# An antibody meets the strands of ribosomal protein uS17

How do you bind a surface where charged and greasy side chains lie side by side? On these strands, lysine, arginine, glutamate and aspartate are mixed in with isoleucine, leucine and phenylalanine. Covering the nonpolar groups means taking water away from some of their charged neighbours, and a binder has to make that exchange worthwhile.

Our target is the small ribosomal subunit protein uS17 from Nitrosococcus oceani: MSDQEKISHTVIGRVVSDKMDKTITVLIERKVAHSLYKKYVRRFTKLHAHDENNECRMGDIVAIAGTRPLSKTKAWKLVDILERAR

We start from an antibody Fv with these heavy and light chains: VH: QVQLQQSGPRLVRPSQTLSLTCAISGDSVTNTEAFWSWIRQSPSRGLEWLGRTYYDSRWNNDYAVSVKSRITVNPDTSRNQFTLQLNSVTPEDTALYYCARLPDLPDEGERAYWGQGTLVTVSS VL: QSALTQPASVSGSPGQSITISCTGTSSFLRYYNNVSWYQQHPDKAPKVLLYDVSKRASGVSSRFSGSKSGNTASLTISGLQAEDQADYHCSSGNIFMPPVFGGGTKLTVL

This is the structural model for those sequences.
């Protein structure tokens, strides 16, 4: 399957920075399998996503997606705010 | 085979602390693939997740907003168990309380195990 | 104020198929496949039936199947049997979103 045939990958995470204009930093959880032991190790990764209207706040739970192929779209984009912080 | 055995009082007076214990066999409370949770059930609210403890590089806790000011969930590695403390209880805390081992990833969801349940009544 | 909405009750006759829905009040289920279904008989703890939307737990009959479309997950039970009479709960969540349960659905086998 070529990359052009893939549907945009959506991930859910928590906003850990909203200090840059139109950009949020989102913490996501990944599990990386160890092939020999069939054991997962939890990893956390920070992704930067575009927030056109500066809607997000620190602590919000959001959905972000990779955008379709333009060079700018290798970045993630805010898709939805699922739960507000507090 | 993982088994969870609950213990604790079934009657608690208002304003006191509800304390329950969940003993684990067939797994370790330090298992990094597990969330050790407390859930309660009542006719009016159904199943309600209260909080969890889990080990990932360090001990971590998450609590439901509705109880976060009153709840503590602690592991006990020496006895391979975890506990619930819910402070300042009212009759609205009357419920059937479950401990549970819940996975944190969708593809591991079959490894969800529940204790037998403890009906706790909060009454004067 | 459950984040997952289920019908309060459903019924069916032996041999029929029924479907129980589970809809997110936020759009969470649209973007994430962490959906589990639990079966709970009277006076028993919940037991996992399905996880990851459609995967059956070990020992669960192929009469139980699951799907998700948009923001709604569904549990389908085909060939209803008397022992299927129970409460059914959907659940979702992850490390960032605390686990949530639907309000539960009482299945009556007529």
């Amino acid at each position: 399957m070529s990359d052009q045939e893939k549907i945009s990958h959506t991930v859910i995470g928590r906003v850990v920075s909203d200090k840059m204009d139109k950009t949020i930093t989102v913490l996501i959880e990944r599990k990386v399998a160890h092939s020999l032991y069939k054991k997962y190790v939890r990893r956390f990764t920070k992704l930067h996503a575009h927030d056109e209207n500066n809607e997000c706040r620190m602590g919000d739970i959001v959905a972000i997606a990779g955008t379709r192929p333009l060079s700018k779209t290798k970045a993630w984009k805010l898709v939805d705010i699922l739960e507000r912080a507090r | 085979q993982v088994q969870l055995q609950q213990s604790g009082p079934r009657l608690v007076r208002p304003s006191q602390t509800l304390s329950l214990t969940c003993a684990i066999s067939g797994d370790s409370v330090t298992n990094t693939e597990a969330f050790w949770s407390w859930i309660r059930q009542s006719p009016s609210r159904g199943l309600e997740w209260l909080g969890r403890t889990y080990y990932d590089s360090r001990w971590n806790n998450d609590y439901a907003v509705s109880v976060k000011s009153r709840i503590t969930v602690n592991p006990d590695t020496s006895r391979n168990q975890f506990t619930l403390q819910l402070n300042s209880v009212t009759p609205e805390d009357t419920a059937l309380y479950y401990c549970a081992r819940l996975p944190d990833l969708p593809d591991e969801g079959e490894r969800a195990y529940w204790g037998q349940g403890t009906l706790v009544t909060v009454s004067s | 104020q459950s984040a997952l909405t289920q019908p309060a009750s459903v019924s069916g006759s032996p041999g029929q198929s029924i479907t129980i829905s589970c809809t997110g009040t936020s759009s969470f289920l649209r973007y994430y496949n962490n959906v589990s279904w639990y079966q709970q008989h009277p006076d028993k703890a919940p037991k996992v039936l399905l996880y990851d939307v459609s995967k059956r737990a070990s020992g669960v009959s192929s009469r139980f199947s699951g799907s998700k479309s948009g923001n709604t997950a569904s549990l389908t039970i085909s060939g209803l049997q008397a022992e299927d009479q129970a409460d059914y709960h959907c659940s979702s969540g992850n490390i960032f979103m605390p686990p949530v349960f639907g309000g539960g659905t009482k299945l009556t086998v007529l």

Residues are numbered sequentially along each chain, with no antibody numbering scheme. Every structure and outcome you will meet is computed, and none comes from a measurement.

In the starting model, light CDR-L1 lies over target Ile12, Val79 and Leu82, while CDR-L3 sits around target Leu27 and Glu29. The heavy loops face target Lys31 and Arg42. Each trial mutates the best design so far, which I'll call the parent sequence.

## The light loops and their heavy neighbours

We begin with light Asn94Phe/Phe96Tyr, which is predicted to underperform the parent sequence. Both positions are in CDR-L3. Light Asn94 only grazes target Ile12, whereas light Phe96 lies across target Gly13, Arg14, Leu27, Ile28, Glu29 and Phe44. The variant has no reliable bound model, so we cannot see its new contacts. An added hydroxyl may be awkward to bury, or the extra ring may crowd the loop, but this trial cannot separate the two.

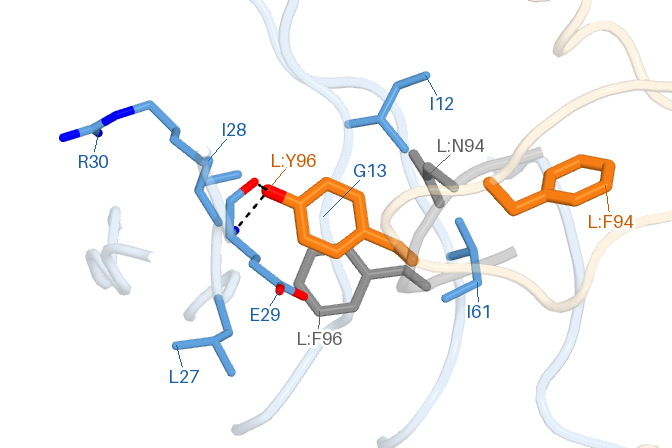
Light Asn94Phe/Phe96Tyr near target Ile12, Gly13, Leu27 and Glu29, with old side chains in gray, new ones in orange and target residues in blue. Only one of the repeated predictions is pictured each time, with dashes for its possible hydrogen bonds; the discussion ignores those that don't recur across predictions.

Computationally, the binder carrying light Ile95Met compares unfavorably with the parent sequence. This CDR-L3 isoleucine rests against target Glu29, and with methionine the complex cannot be placed with confidence. Both side chains are nonpolar and similar in size, so I suspect that the compact, branched shape of isoleucine matters.

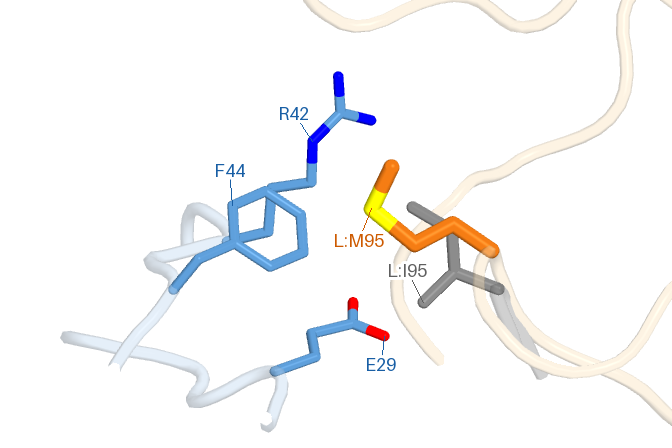
Light Ile95Met beside target Glu29, Arg42 and Phe44.

Light Phe28Leu, over in CDR-L1, is expected to lower affinity for the target. The original ring leans on target Leu82, while the leucine's placement is uncertain. Leucine keeps the greasy character but gives up reach and a flat face, either of which may support the contact or the loop.

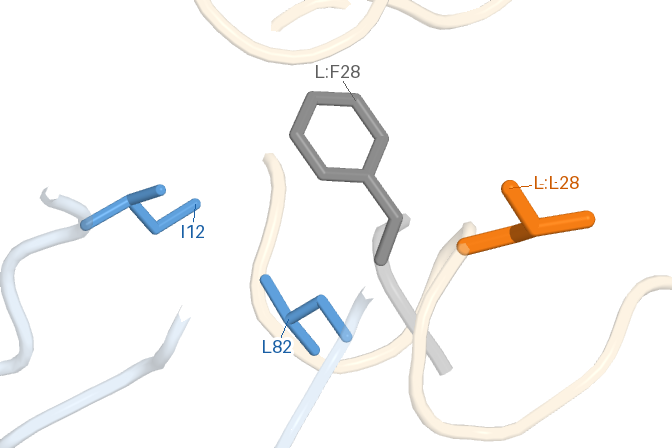
Light Phe28Leu with target Ile12 and Leu82.

Let's talk about light Phe96Asn, which hurts predicted binding. No trustworthy pose emerges, but think about where the phenylalanine sits. Target Gly13 has no side chain, so a flat ring can come close to the strand. A small, polar amide probably covers that space poorly and costs more to pull out of water.

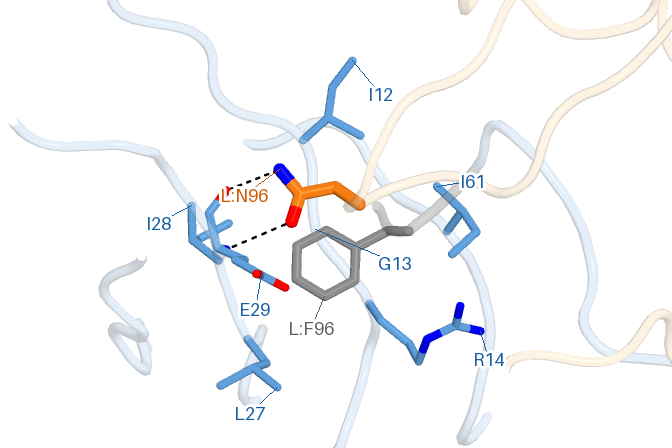
Light Phe96Asn among target Gly13, Arg14, Leu27, Ile28 and Glu29.

It seems from the predictions that the heavy Asp104Val/light Ser26Phe variant binds less strongly than the parent sequence. Heavy Asp104, in CDR-H3, forms salt bridges with target Lys31 and Arg42, although it also sits near the like charge of target Glu29. Light Ser26, in CDR-L1, just brushes target Leu82. Valine would remove the repulsion and the bridges together, which may be a poor trade. Without a dependable structure, though, the new light-chain ring could equally be responsible.

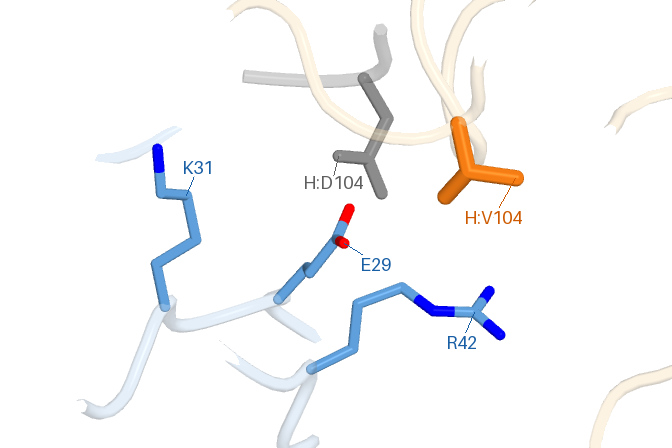
Heavy Asp104Val facing target Glu29, Lys31 and Arg42.

Set against the parent sequence, light Phe96His is judged worse in computed binding. Histidine keeps an aromatic ring, yet the model finds no convincing arrangement to replace the phenylalanine's contacts around target Gly13 and Leu27. I infer that aromaticity is not enough when the ring is smaller and more polar.

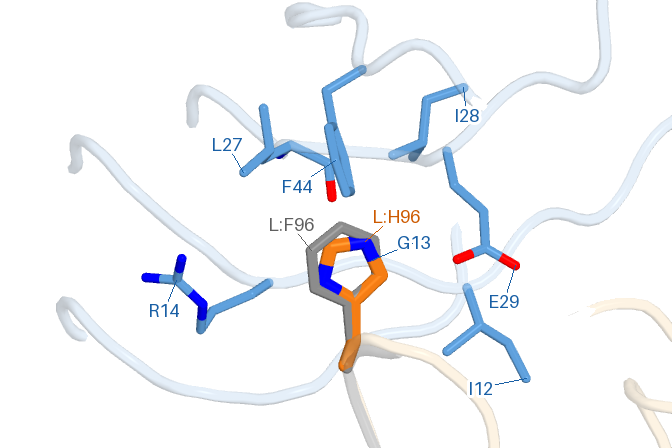
Light Phe96His near target Gly13, Leu27, Glu29 and Phe44.

The pair heavy Glu33Trp/Leu105Glu roughly matches the parent sequence in predicted binding. In CDR-H1, heavy Glu33 only skims target Lys31, Lys39 and Tyr40, while tryptophan settles against target Lys31, Tyr40 and Val41. In CDR-H3, the new glutamate keeps the leucine's contact with target Lys31 but brings a negative charge close to target Glu29. Extra packing and repulsion may cancel. We keep neither mutation, so the starting design is still our parent sequence.

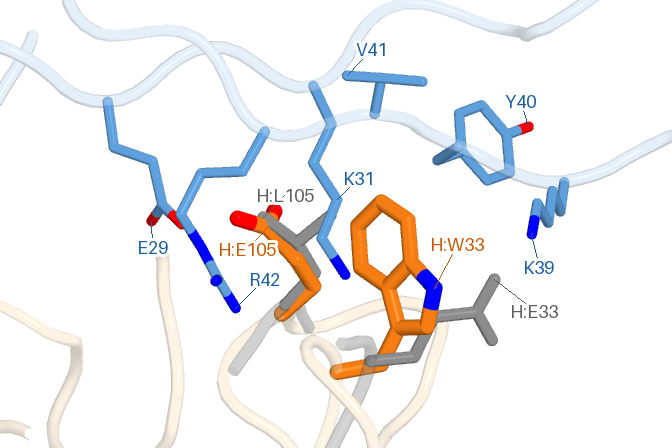
Heavy Glu33Trp/Leu105Glu with target Glu29, Lys31, Tyr40 and Val41.

In the calculations, the binder carrying light Ile95Lys binds less favorably than the parent sequence. Since the isoleucine touches target Glu29, you might imagine a new salt bridge, but no credible pose appears to support one. As with methionine, a long, flexible chain may be a poor substitute for a branched one.

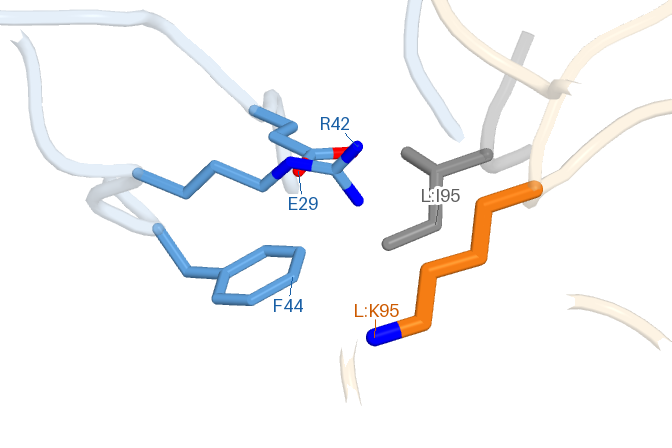
Light Ile95Lys alongside target Glu29, Arg42 and Phe44.

## The heavy loops around target Arg42

Heavy Asp56Leu, in CDR-H2, is expected to raise affinity for the target. The aspartate lies against target Arg42 and forms a salt bridge with it. Leucine gives up that bridge, keeps the packing and reaches target Phe44 as well. Around it, heavy Phe35 comes to rest on target Arg42 and heavy Glu108 pairs with that arginine, while heavy Asp104 loses its bridge to target Lys31.

Remember that arginine has a hydrocarbon stem as well as a charged tip. Together with the neighbouring phenylalanine, it plausibly offers a surface suited to leucine, while another acid attends to the charge. This variant becomes the parent sequence.

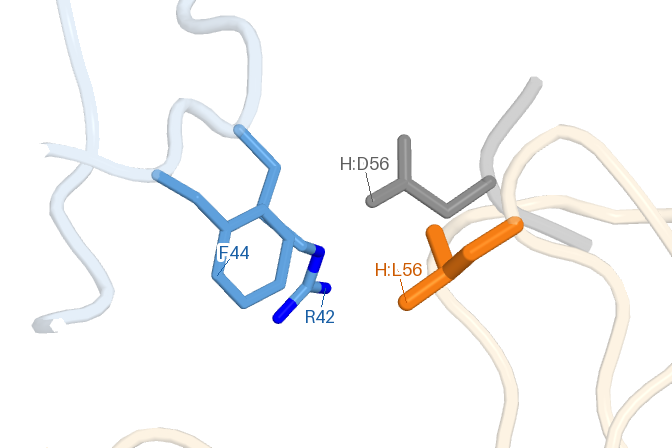
Heavy Asp56Leu next to target Arg42 and Phe44.

Now consider heavy Pro103Ser, which helps modelled binding. This CDR-H3 proline has no lasting contact with the target, and serine scarcely reaches target Arg42, so we look at the neighbours. Heavy Asp104 regains its salt bridge to target Lys31 and adds a backbone hydrogen bond to it. Heavy Glu33 pairs with target Lys39, while heavy Glu108 loses bridges to target Lys31 and Arg42. Proline restricts the backbone, and removing it may let the loop seat differently. We carry the serine forward alongside heavy Leu56.

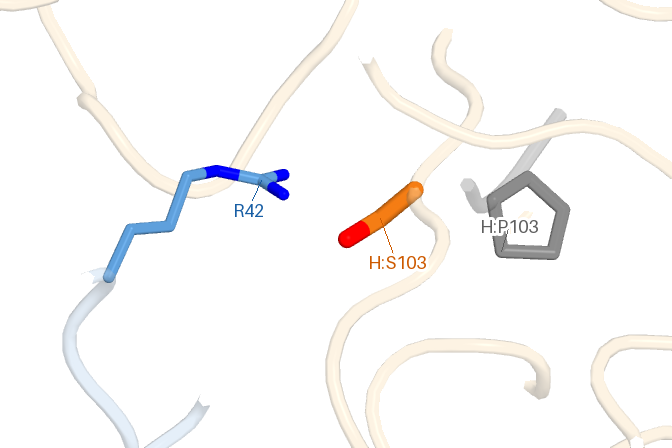
Heavy Pro103Ser and target Arg42.

The heavy Leu56Trp/light Phe96Val variant appears, by prediction, to bind far less strongly than the parent sequence. It replaces both the leucine on target Arg42 and Phe44 and the ring over target Gly13, and its bound arrangement is unresolved. Valine may be too small, in keeping with the earlier trials at light position 96, and tryptophan may be too bulky. We cannot divide the loss between them.

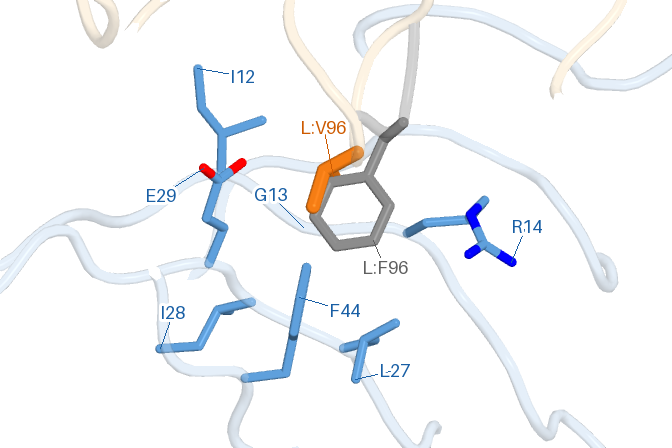
Light Phe96Val amid target Gly13, Arg14, Leu27 and Phe44.

## Light CDR-L1 and the patch around target Asp80

When light Tyr31Met is compared with the parent sequence, its predicted binding comes out worse. The tyrosine spreads over target Thr10, Ile12, Ala63, Val79, Asp80 and Leu82, and hydrogen bonds to that aspartate. Methionine holds only target Thr10, Ile12 and Ala63. Light Ser27 also loses its hydrogen bond to target Asp80, and heavy Phe35 leaves target Arg42. CDR-L3 picks up contacts with target Arg42 and Ile61, but apparently these do not make up for the uncovered part of the patch.

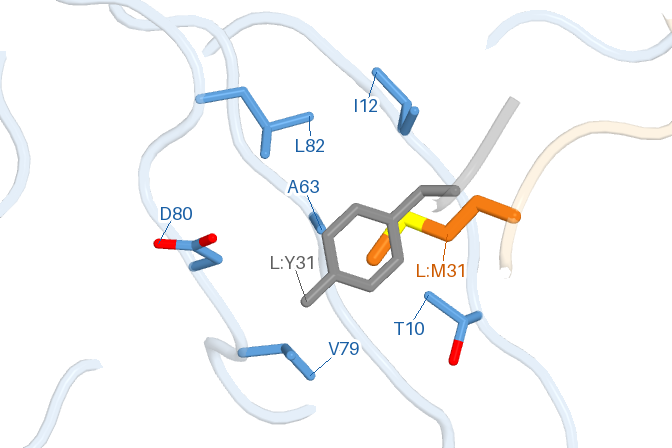
Light Tyr31Met with target Thr10, Ile12, Ala63, Val79, Asp80 and Leu82.

The combination light Tyr31Phe/Ile95Trp falls short of the parent sequence in predicted binding. Phenylalanine retains much of the tyrosine's packing but loses target Val79 and Asp80, including the hydrogen bond. Tryptophan adds target Leu27 to the isoleucine's contacts with target Glu29 and Phe44. Meanwhile, light Phe96 trades target Arg14, Leu27 and Ile28 for target Ile12 and Ile61. The cost could come from the missing hydroxyl, from tryptophan displacing its neighbour, or from both.

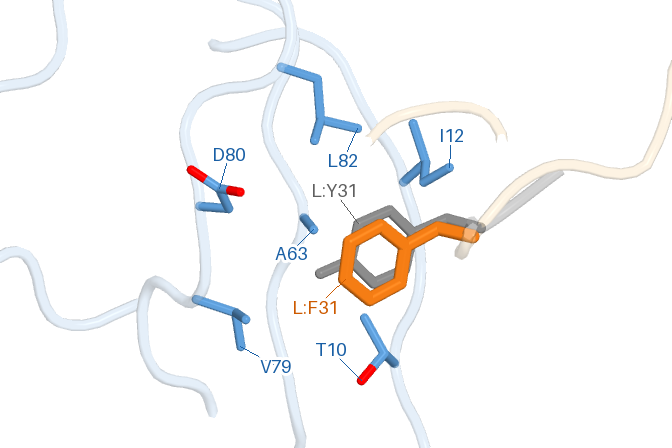
Light Tyr31Phe near target Ile12, Val79, Asp80 and Leu82.

Computationally, the binder carrying light Tyr31Asp binds less well than the parent sequence. Aspartate sustains none of the tyrosine's contacts, and the bond from light Ser27 to target Asp80 disappears again. Elsewhere, heavy Asp107 engages target Tyr40 and light Phe96 reaches target Ile12, without rescuing the design. A short acid seems ill suited to a largely nonpolar patch that already holds a negative charge. The tyrosine stays.

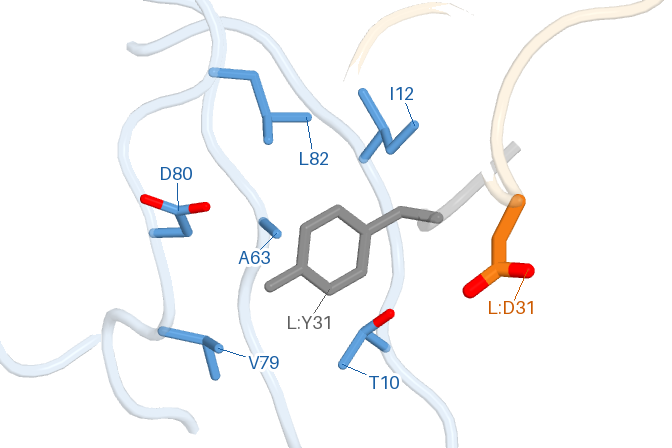
Light Tyr31Asp opposite target Thr10, Ala63, Val79 and Asp80.

## Light CDR-L3 and the flanking CDR1 loops

Light Phe96Trp is expected to leave affinity about where it is. Tryptophan keeps the phenylalanine's contacts, extends to target Ile12 and Ile61, and hydrogen bonds to the backbone of target Ile12. Heavy Val65 meets target Arg86, while heavy Phe35 loses target Arg42. This fits a preference for a large, mostly nonpolar ring, although the contacts do not explain why the additions bring no gain. The parent sequence keeps phenylalanine.

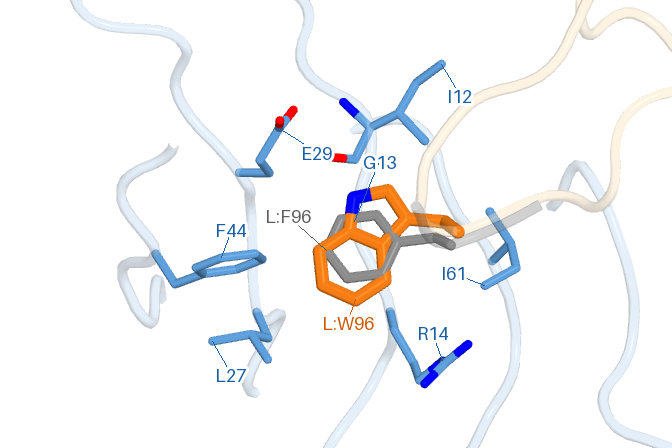
Light Phe96Trp among target Ile12, Gly13, Leu27, Phe44 and Ile61.

Let's turn to heavy Phe35Ile/light Ser26Asn, which improves predicted binding. In CDR-H1, the phenylalanine presses on target Arg42, whereas isoleucine hardly meets it. In CDR-L1, asparagine preserves the hydrogen bond that serine by now makes to the backbone of target Leu82. The new contacts arise elsewhere: light Ile95 reaches target Arg42, and heavy Val65, in the framework, rests on target Arg86. A small shift in how the antibody sits could account for this, but neither mutation can be credited alone. Both enter the parent sequence.

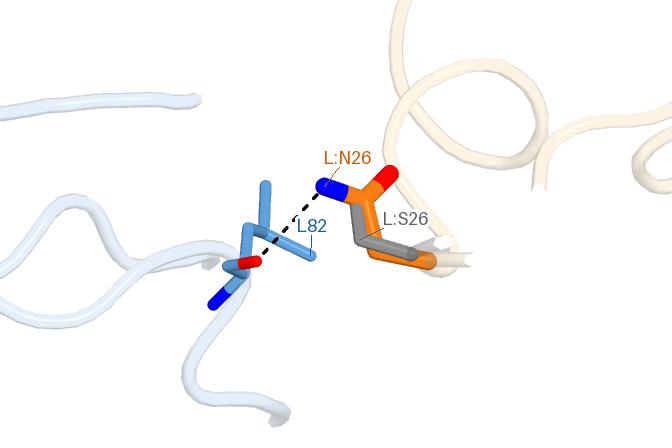
Light Ser26Asn beside target Leu82.

It seems that heavy Glu33Asp binds about as strongly as the parent sequence in the model. Glutamate now lies against target Lys39, and the shorter aspartate forms a salt bridge with it instead. Water competes well for charged groups, which may be why the exchange makes little difference. We retain glutamate.

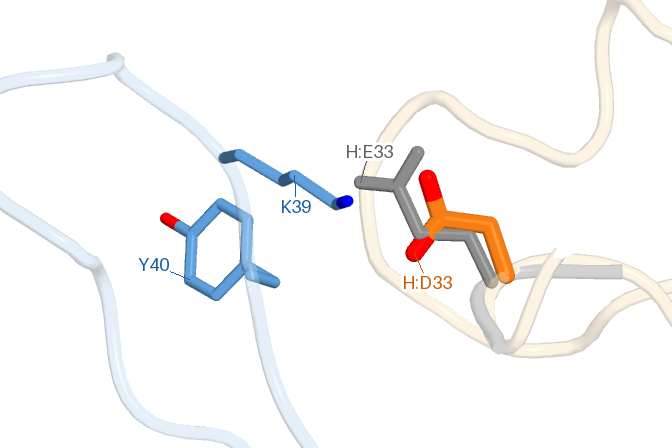
Heavy Glu33Asp with target Lys39 and Tyr40.

## The interface as a whole

The best design in the series carries heavy Phe35Ile/Asp56Leu/Pro103Ser and light Ser26Asn. Its predicted binding ranks far above that of the start, and its interface is modelled with moderate confidence.

Here is its sequence: VH: QVQLQQSGPRLVRPSQTLSLTCAISGDSVTNTEAIWSWIRQSPSRGLEWLGRTYYLSRWNNDYAVSVKSRITVNPDTSRNQFTLQLNSVTPEDTALYYCARLSDLPDEGERAYWGQGTLVTVSS VL: QSALTQPASVSGSPGQSITISCTGTNSFLRYYNNVSWYQQHPDKAPKVLLYDVSKRASGVSSRFSGSKSGNTASLTISGLQAEDQADYHCSSGNIFMPPVFGGGTKLTVL

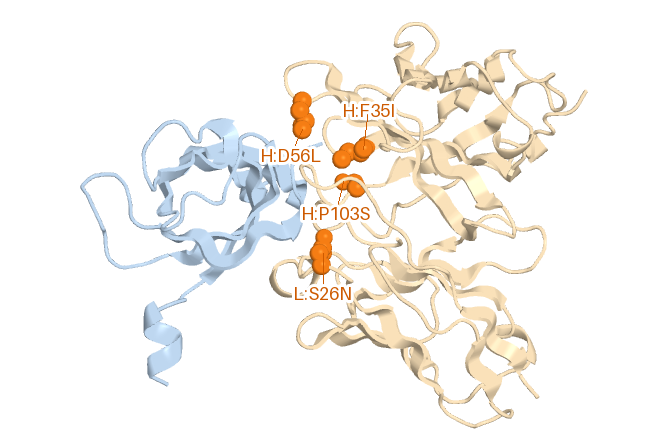
The whole final complex, with the target in pale blue, the binder in pale orange and side chains that differ from the start as orange spheres.

So what does this target want? On the light chain, the predictions favor broad rings laid across the strands: phenylalanine or tryptophan at position 96 over target Gly13, and tyrosine at position 31 spanning from target Thr10 to Asp80. Beside them, they favor phenylalanine at light position 28 and branched isoleucine at light position 95.

On the heavy chain, they favor leucine over aspartate at position 56, against target Arg42 and Phe44, and serine over proline at position 103. Heavy Asp104 supplies salt bridges to target Lys31 and Arg42, though it is never tested alone. Heavy Ile35 and light Asn26 are supported only as a pair.

The predictions argue against smaller, polar residues at light position 96, long flexible chains at light position 95, and giving up the rings at light positions 28 and 31. They also advise caution in chasing charge pairs, because on this surface an added salt bridge can leave predicted binding unchanged, and trading one for nonpolar packing can improve it.